# Shaping a nanobody around a lysine and a helical patch

A lysine, gripped by several hydrogen bonds from the starting nanobody, marks this site on methyltransferase-like protein 27-like from Astacidea (the sequence may be a single domain). All structures and outcomes here come from computation, not experiment.

Target: MFTDTYDVVVVSGAMCEGHVPVRGIDDMVRVTKPGGLVVISMRLEFLETVEEYRNRLEPHMNQLEQKGVWHKVARTVVPGYYCGKEGVVFSYRVV

Starting nanobody: QVQLVESGGGLVQPGRSLRLSCAASGYSGDIYRMAWYRQAPGKQRELVASIRSSGYTNYADSVKGRFTISRDNGKNTVYLQMNSLKPEDTAVYYCNVDFDDYWGQGTQVTVSS

The two are predicted to dock like this:
């Protein structure tokens, strides 16, 4: 696996049922250079309706921040992301 | 089974040095990140220093210039050289590997006159 490779990692449309698991966050961090940015966009409702993510995805993101692995830059709810449904964009800076 | 064994702690006077070691065993594959955390009584555990397999290091502002993290990838061992110790460095020191939630017993460092 590549480590410390990219200045920016963008994950769009892959955070859904049966695709990227919560532990995929760890791989996004591993491939991003120190000081680099990880940007994740997904449907907002999946944070609650997808079993893999509900009560797991955001807590894992927060745990990595508490451990000093990365820092939250933004959590932005966006309208009209998919078929009139809201999206959420997470931006984190890798330490 | 994975194990983290911290050692090297003790009671020292302000201005003295200690060297901590942590051996990680039971891990398959390369360890991406090794780190030292500390927890003082009544406080939350905080990151002290981290080191990546690439050699990239990061330090808490409170220890920059005084502490040095290093690792021996062949032995899966991380070290913390702690110079110019201050009373506020008193804590139990823990090592951690990658993104694991597993924590060993830690090693007590006490800096007191």
């Amino acid at each position: 696996m590549f480590t410390d490779t990219y200045d920016v990692v963008v994950v769009s449309g892959a955070m859904c049922e049966g695709h990227v698991p919560v532990r995929g966050i760890d791989d996004m961090v591993r491939v991003t250079k120190p000081g680099g940015l990880v940007v994740i966009s997904m449907r907002l409702e999946f944070l609650e309706t997808v079993e893999e993510y509900r009560n797991r995805l955001e807590p894992h993101m927060n745990q990595l921040e508490q451990k000093g692995v990365w820092h939250k830059v933004a959590r932005t709810v966006v309208p009209g992301y998919y078929c009139g449904k809201e999206g959420v964009v997470f931006s984190y800076r890798v330490v | 089974q994975v194990q983290l064994v911290e050692s090297g702690g003790g009671l020292v006077q302000p201005g003295r040095s200690l060297r901590l070691s942590c051996a990680a065993s039971g891990y398959s594959g390369d360890i991406y990140r090794m780190a030292w955390y500390r927890q003082a009584p009544g406080k939350q555990r905080e990151l002290v220093a981290s080191i990546r397999s690439s050699g990239y290091t990061n330090y808490a502002d409170s220890v920059k210039g005084r502490f040095t993290i290093s690792r021996d990838n062949g032995k899966n061992t991380v070290y913390l050289q702690m110079n110019s110790l201050k009373p506020e460095d008193t804590a139990v020191y823990y090592c951690n590997v990658d993104f694991d939630d597993y924590w060993g017993q830690g090693t007590q460092v006490t800096v007191s006159s």

Numbering runs sequentially along each chain, without an antibody scheme. The target's lysine is Lys67. Nearby, the binder's CDR3 rests on a largely helical patch, while CDR2 meets the target's Asp4, Pro34 and Val95. Every replacement is in the binder.

## CDR1 and the helical patch

Is the D30P design predicted to improve on the starting nanobody?

Prediction: No, they are roughly equal. Neither aspartate nor proline at this CDR1 position touches the target steadily, and Asp30 stays.

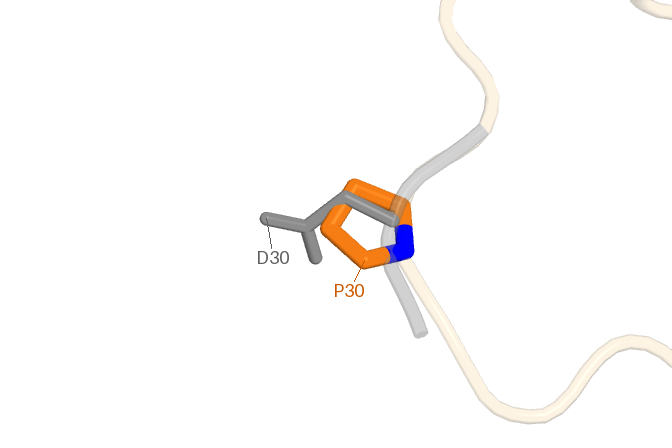
D30P has no target residue near enough to draw; close-ups show the old side chain in gray, the new in orange and target residues in blue. In every panel, a dashed line is a polar contact in that particular model; some don't hold up in repeat predictions, and the text doesn't count them.

If built, would the Y32F design beat the best design so far?

Prediction: Most likely, yes, and Y32F is carried forward. Phe32 in CDR1 still lies against the target's Thr3 and Arg30 but gives up tyrosine's hydrogen bond to Asp4. The ring apparently matters more than the hydroxyl.

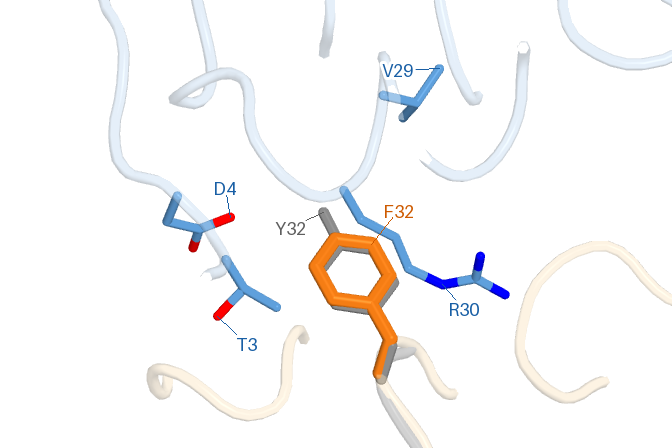
Y32F beside the target's Thr3, Asp4 and Arg30.

Would one expect the R33P design to bind less well than the best design so far?

Prediction: Yes, far weaker binding is expected. The binder's Arg33 hydrogen-bonds to the backbone of the target's Lys67. Proline cannot donate that bond and may distort CDR1; no reliable binding arrangement emerges.

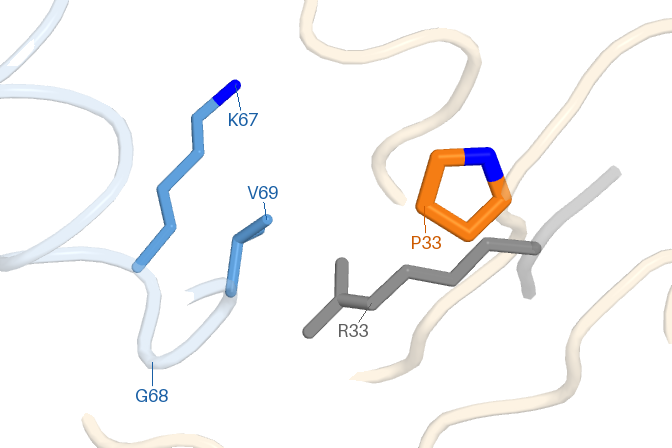
R33P near the target's Lys67, Gly68 and Val69.

Is the F99Y design predicted to be an improvement?

Prediction: No, a step backward. Phe99 in CDR3 covers the target's Asp26, Val29, Arg30, Leu64 and Val69. Tyrosine keeps all but Arg30 and makes a backbone hydrogen bond to Lys67. Its hydroxyl may suit this largely nonpolar patch poorly.

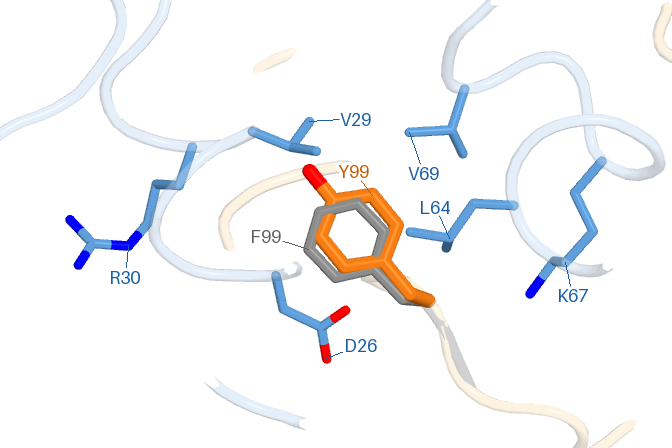
F99Y among the target's Asp26, Val29, Arg30, Leu64 and Val69.

Would the R33S design, once made, outdo the best design so far?

Prediction: Probably not; it would fall far short. Serine makes no lasting target contact, presumably lacking arginine's reach. The binder's Phe99 and Asp101 gain bonds to the target's Lys67, but Asn96 loses its own, and Phe99 leaves the target's Asp26 and Val29.

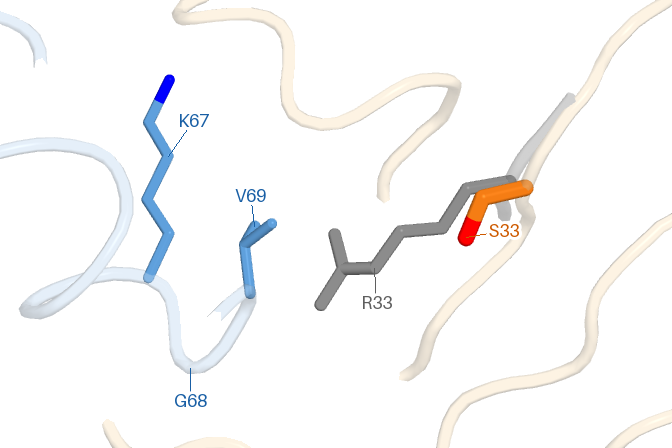
R33S near the target's Lys67, Gly68 and Val69.

Should one anticipate weaker binding from the F32D design?

Prediction: Yes, much weaker binding is anticipated. Aspartate still touches the target's Thr3 and Arg30 but brings a negative charge near Asp4, which probably repels it. The binder's Arg52 also loses its packing against Asp4 and Pro34.

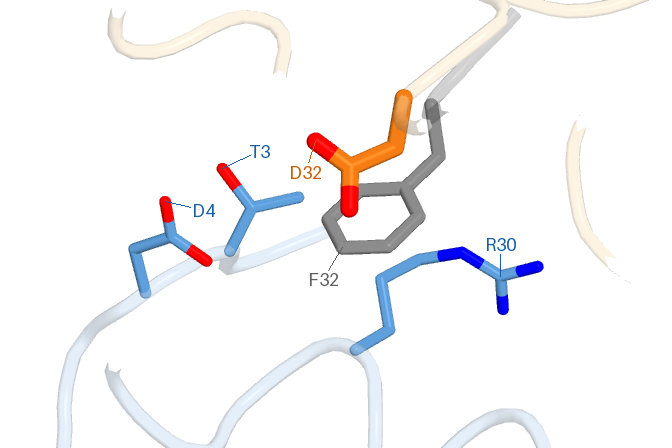
F32D beside the target's Thr3, Asp4 and Arg30.

Is the design combining F32L and D98E predicted to improve on the best design so far?

Prediction: No, it is a step back. Leu32 keeps the ring's partners, the target's Thr3 and Arg30. In CDR3, the longer Glu98 forms a salt bridge with Arg30, which Asp98 only grazed. This design cannot separate the two effects.

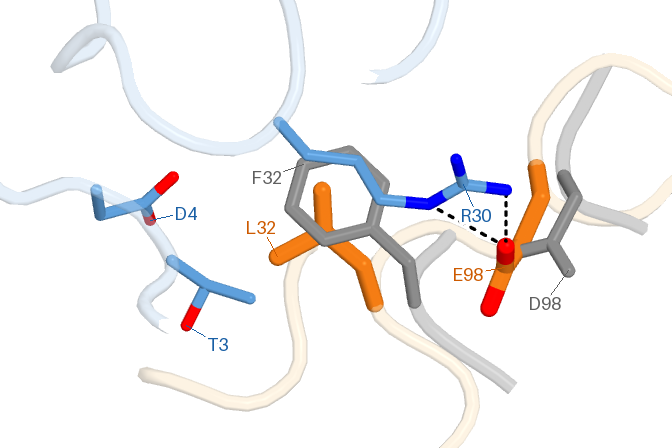
F32L and D98E with the target's Thr3, Asp4 and Arg30.

Assuming it were built, would a design with F32T and D101L come out ahead?

Prediction: Probably not; it would trail badly. The smaller Thr32 still meets the target's Thr3 and Arg30, while Leu101 in CDR3 trades a hydrogen bond to the target's Gln63 for packing. Either change could be costly.

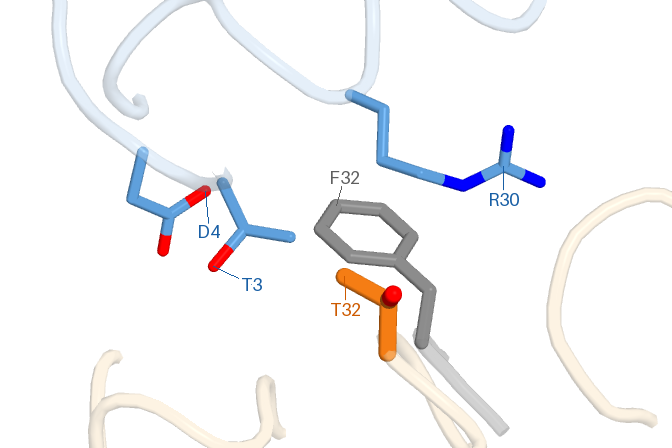
F32T beside the target's Thr3, Asp4 and Arg30.

Would one expect the design with F32L alone to bind less well?

Prediction: Yes, far weaker binding is expected. Leucine keeps the same partners, but the binder's Phe99 loses the target's Arg30, which now pairs with the binder's Asp98. A flat ring may fit against arginine better than a branched chain does. D98E seems to have softened this loss earlier.

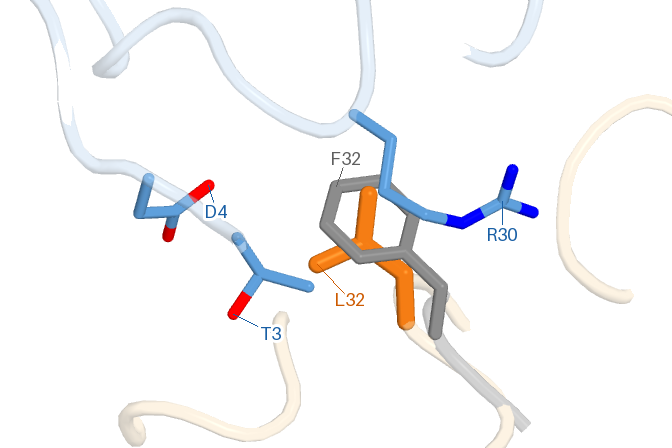
F32L alone with the target's Thr3, Asp4 and Arg30.

## CDR2, CDR3 and the neighboring loops

Is a design carrying R52L and N96H predicted to be an improvement?

Prediction: No, it loses ground. Arg52 in CDR2 forms a salt bridge with the target's Asp4, leans on Pro34 and hydrogen-bonds to the backbone of Thr32 and Val95; leucine only brushes Asp4 and Pro34. His96 in CDR3 touches the target's Lys67 without asparagine's hydrogen bond. Lost polar bonds plausibly explain the decline, though neither replacement is isolated.

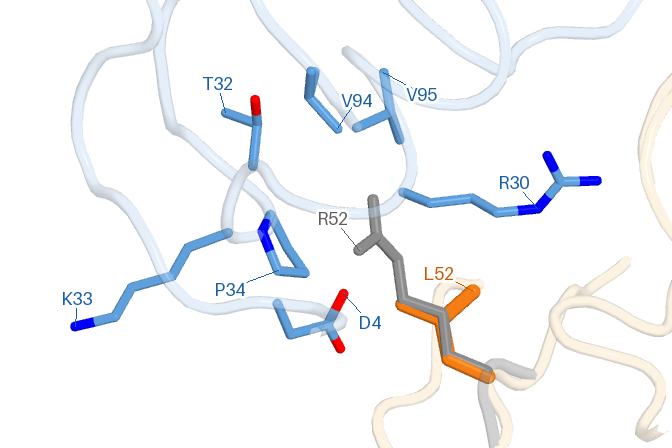
R52L among the target's Asp4, Thr32, Pro34 and Val95.

If made, would the F99L design beat the best design so far?

Prediction: Most likely, yes, so F99L joins Y32F. Leucine keeps the target's Asp26, Val29, Leu64 and Val69 and makes a backbone hydrogen bond to Lys67, which the binder's Trp103 now touches too. Like tyrosine, it gives up Arg30, so its compact, nonpolar shape is the likelier advantage.

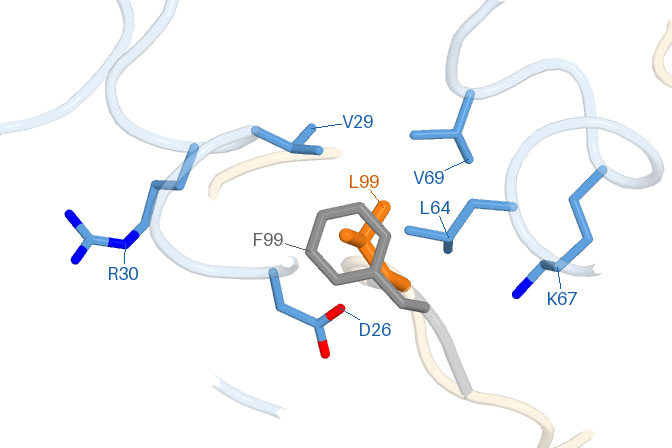
F99L among the target's Asp26, Val29, Leu64, Lys67 and Val69.

Would one anticipate weaker binding from the Y56G design?

Prediction: Yes, weaker binding is anticipated. Tyr56 in CDR2 rests on the target's Pro34, and aromatic rings often stack well on proline. Glycine has no side chain to preserve that contact.

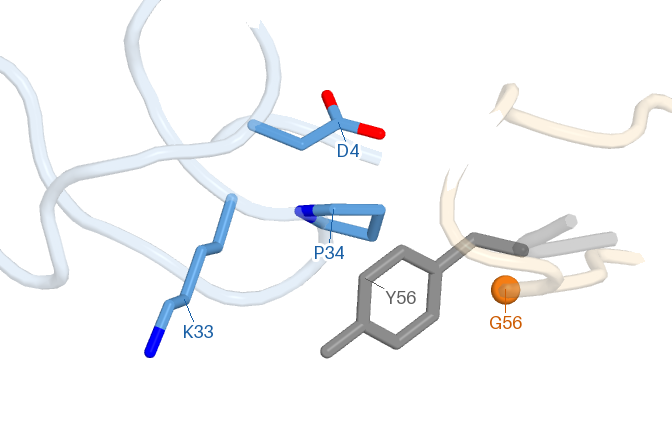
Y56G near the target's Asp4, Lys33 and Pro34.

## The surface around Arg30 and Asp4

With Leu99 in place, is the F32L design predicted to be an improvement?

Prediction: No, a large step backward. Leucine touches the target's Thr3 as well as Arg30, while the binder's Leu47 leaves the target's Gly68. Contacts alone explain little, but the ring again appears important.

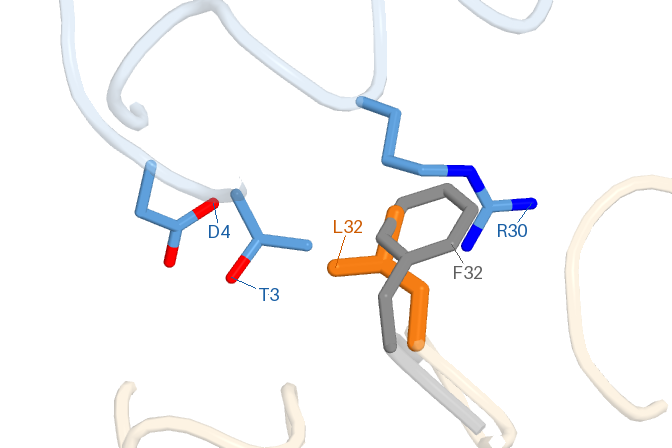
F32L with the target's Thr3, Asp4 and Arg30.

Would a design with S54G and N58H, if built, surpass the best design so far?

Prediction: Most likely, yes, and both CDR2 replacements are kept. Gly54 bonds to the target's Asp4 through its backbone in place of serine's side chain, and His58 inherits asparagine's contact with Val95. The binder's Arg52 gains backbone partners in the target's Arg30 and Thr32. Glycine may let the loop settle closer, but neither replacement can be credited alone.

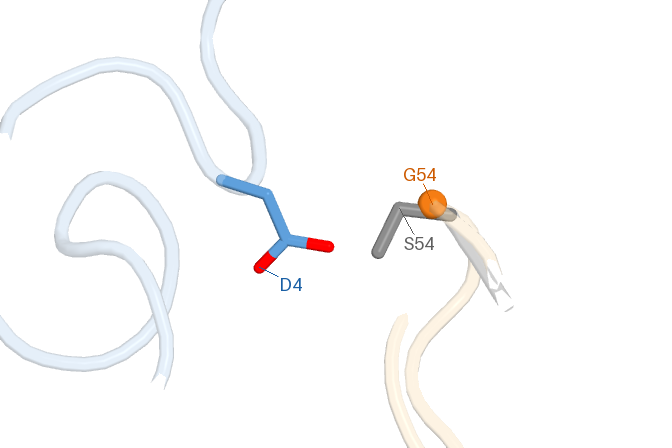
S54G beside the target's Asp4.

Should one expect a design with Y56E and L99A to bind less well?

Prediction: Yes, much weaker binding is expected. Glu56 keeps the target's Pro34 but loses tyrosine's contact with Asp4. Ala99 retains the backbone bond to the target's Lys67 yet leaves Asp26, Val29, Leu64 and Val69. Both shed nonpolar surface, so either may contribute.

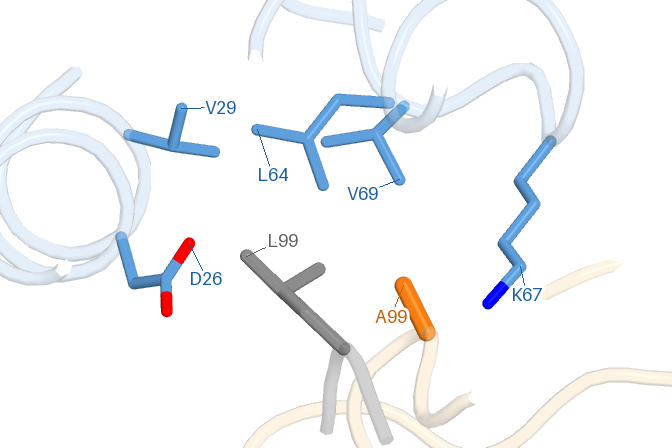
L99A facing the target's Asp26, Val29, Leu64, Lys67 and Val69.

Is the design pairing F32R with R33S predicted to be an improvement?

Prediction: No, it is far worse, with no dependable placement on the target. Arginine replaces the ring beside the target's Arg30, where like charges may repel. The binder's Arg33 only skims the target's Lys67 and Val69 here, but R33S was costly alone earlier.

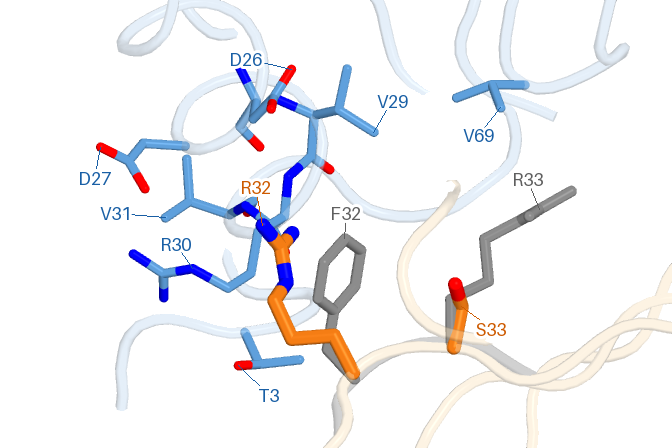
F32R and R33S laid onto the earlier design's pose, near the target's Thr3, Arg30 and Val69.

Were it built, would the L99K design beat the best design so far?

Prediction: Probably not; it would lag far behind. Lysine abandons leucine's patch and the backbone bond to the target's Lys67, merely grazing Arg23. Burying a charge among nonpolar side chains is probably too costly.

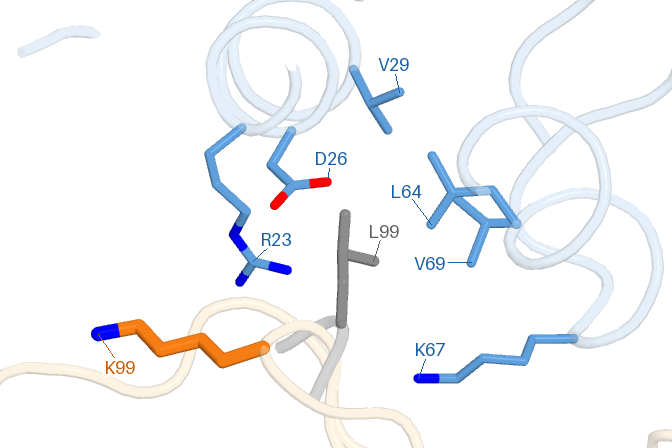
L99K with the target's Arg23, Asp26, Val29, Leu64, Lys67 and Val69.

## The whole interface

The best design overall carries Y32F, S54G, N58H and F99L. It is predicted to bind far better than the start, with a confidently modelled interface.

Final nanobody: QVQLVESGGGLVQPGRSLRLSCAASGYSGDIFRMAWYRQAPGKQRELVASIRSGGYTHYADSVKGRFTISRDNGKNTVYLQMNSLKPEDTAVYYCNVDLDDYWGQGTQVTVSS

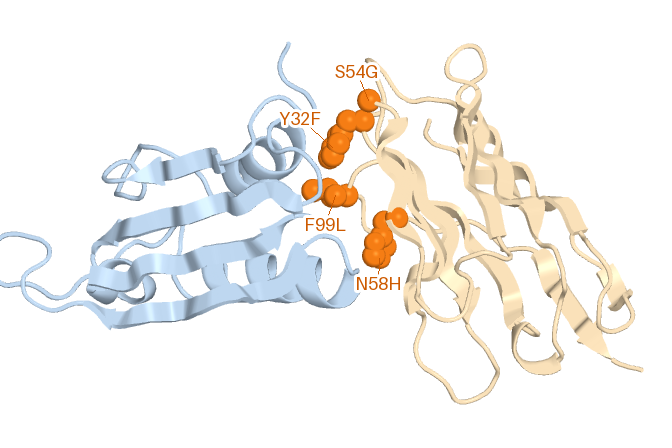
The final complex, with the target pale blue, the binder pale orange and side chains that differ from the start as orange spheres.

The predictions favor leucine at binder position 99, over the target's Val29, Leu64 and Val69, and phenylalanine at 32, against the target's Arg30. In CDR2 they favor Arg52 paired with the target's Asp4, Tyr56 on Pro34, and Gly54 together with His58. The target's Lys67 is held by the binder's Tyr37, Asn96, Trp103 and CDR3 backbone, and the binder's Arg33 appears worth keeping despite its faint contact.

They disfavor charged or nonaromatic side chains at binder position 32, tyrosine or lysine at 99, proline or serine at 33, and removing the ring at 56.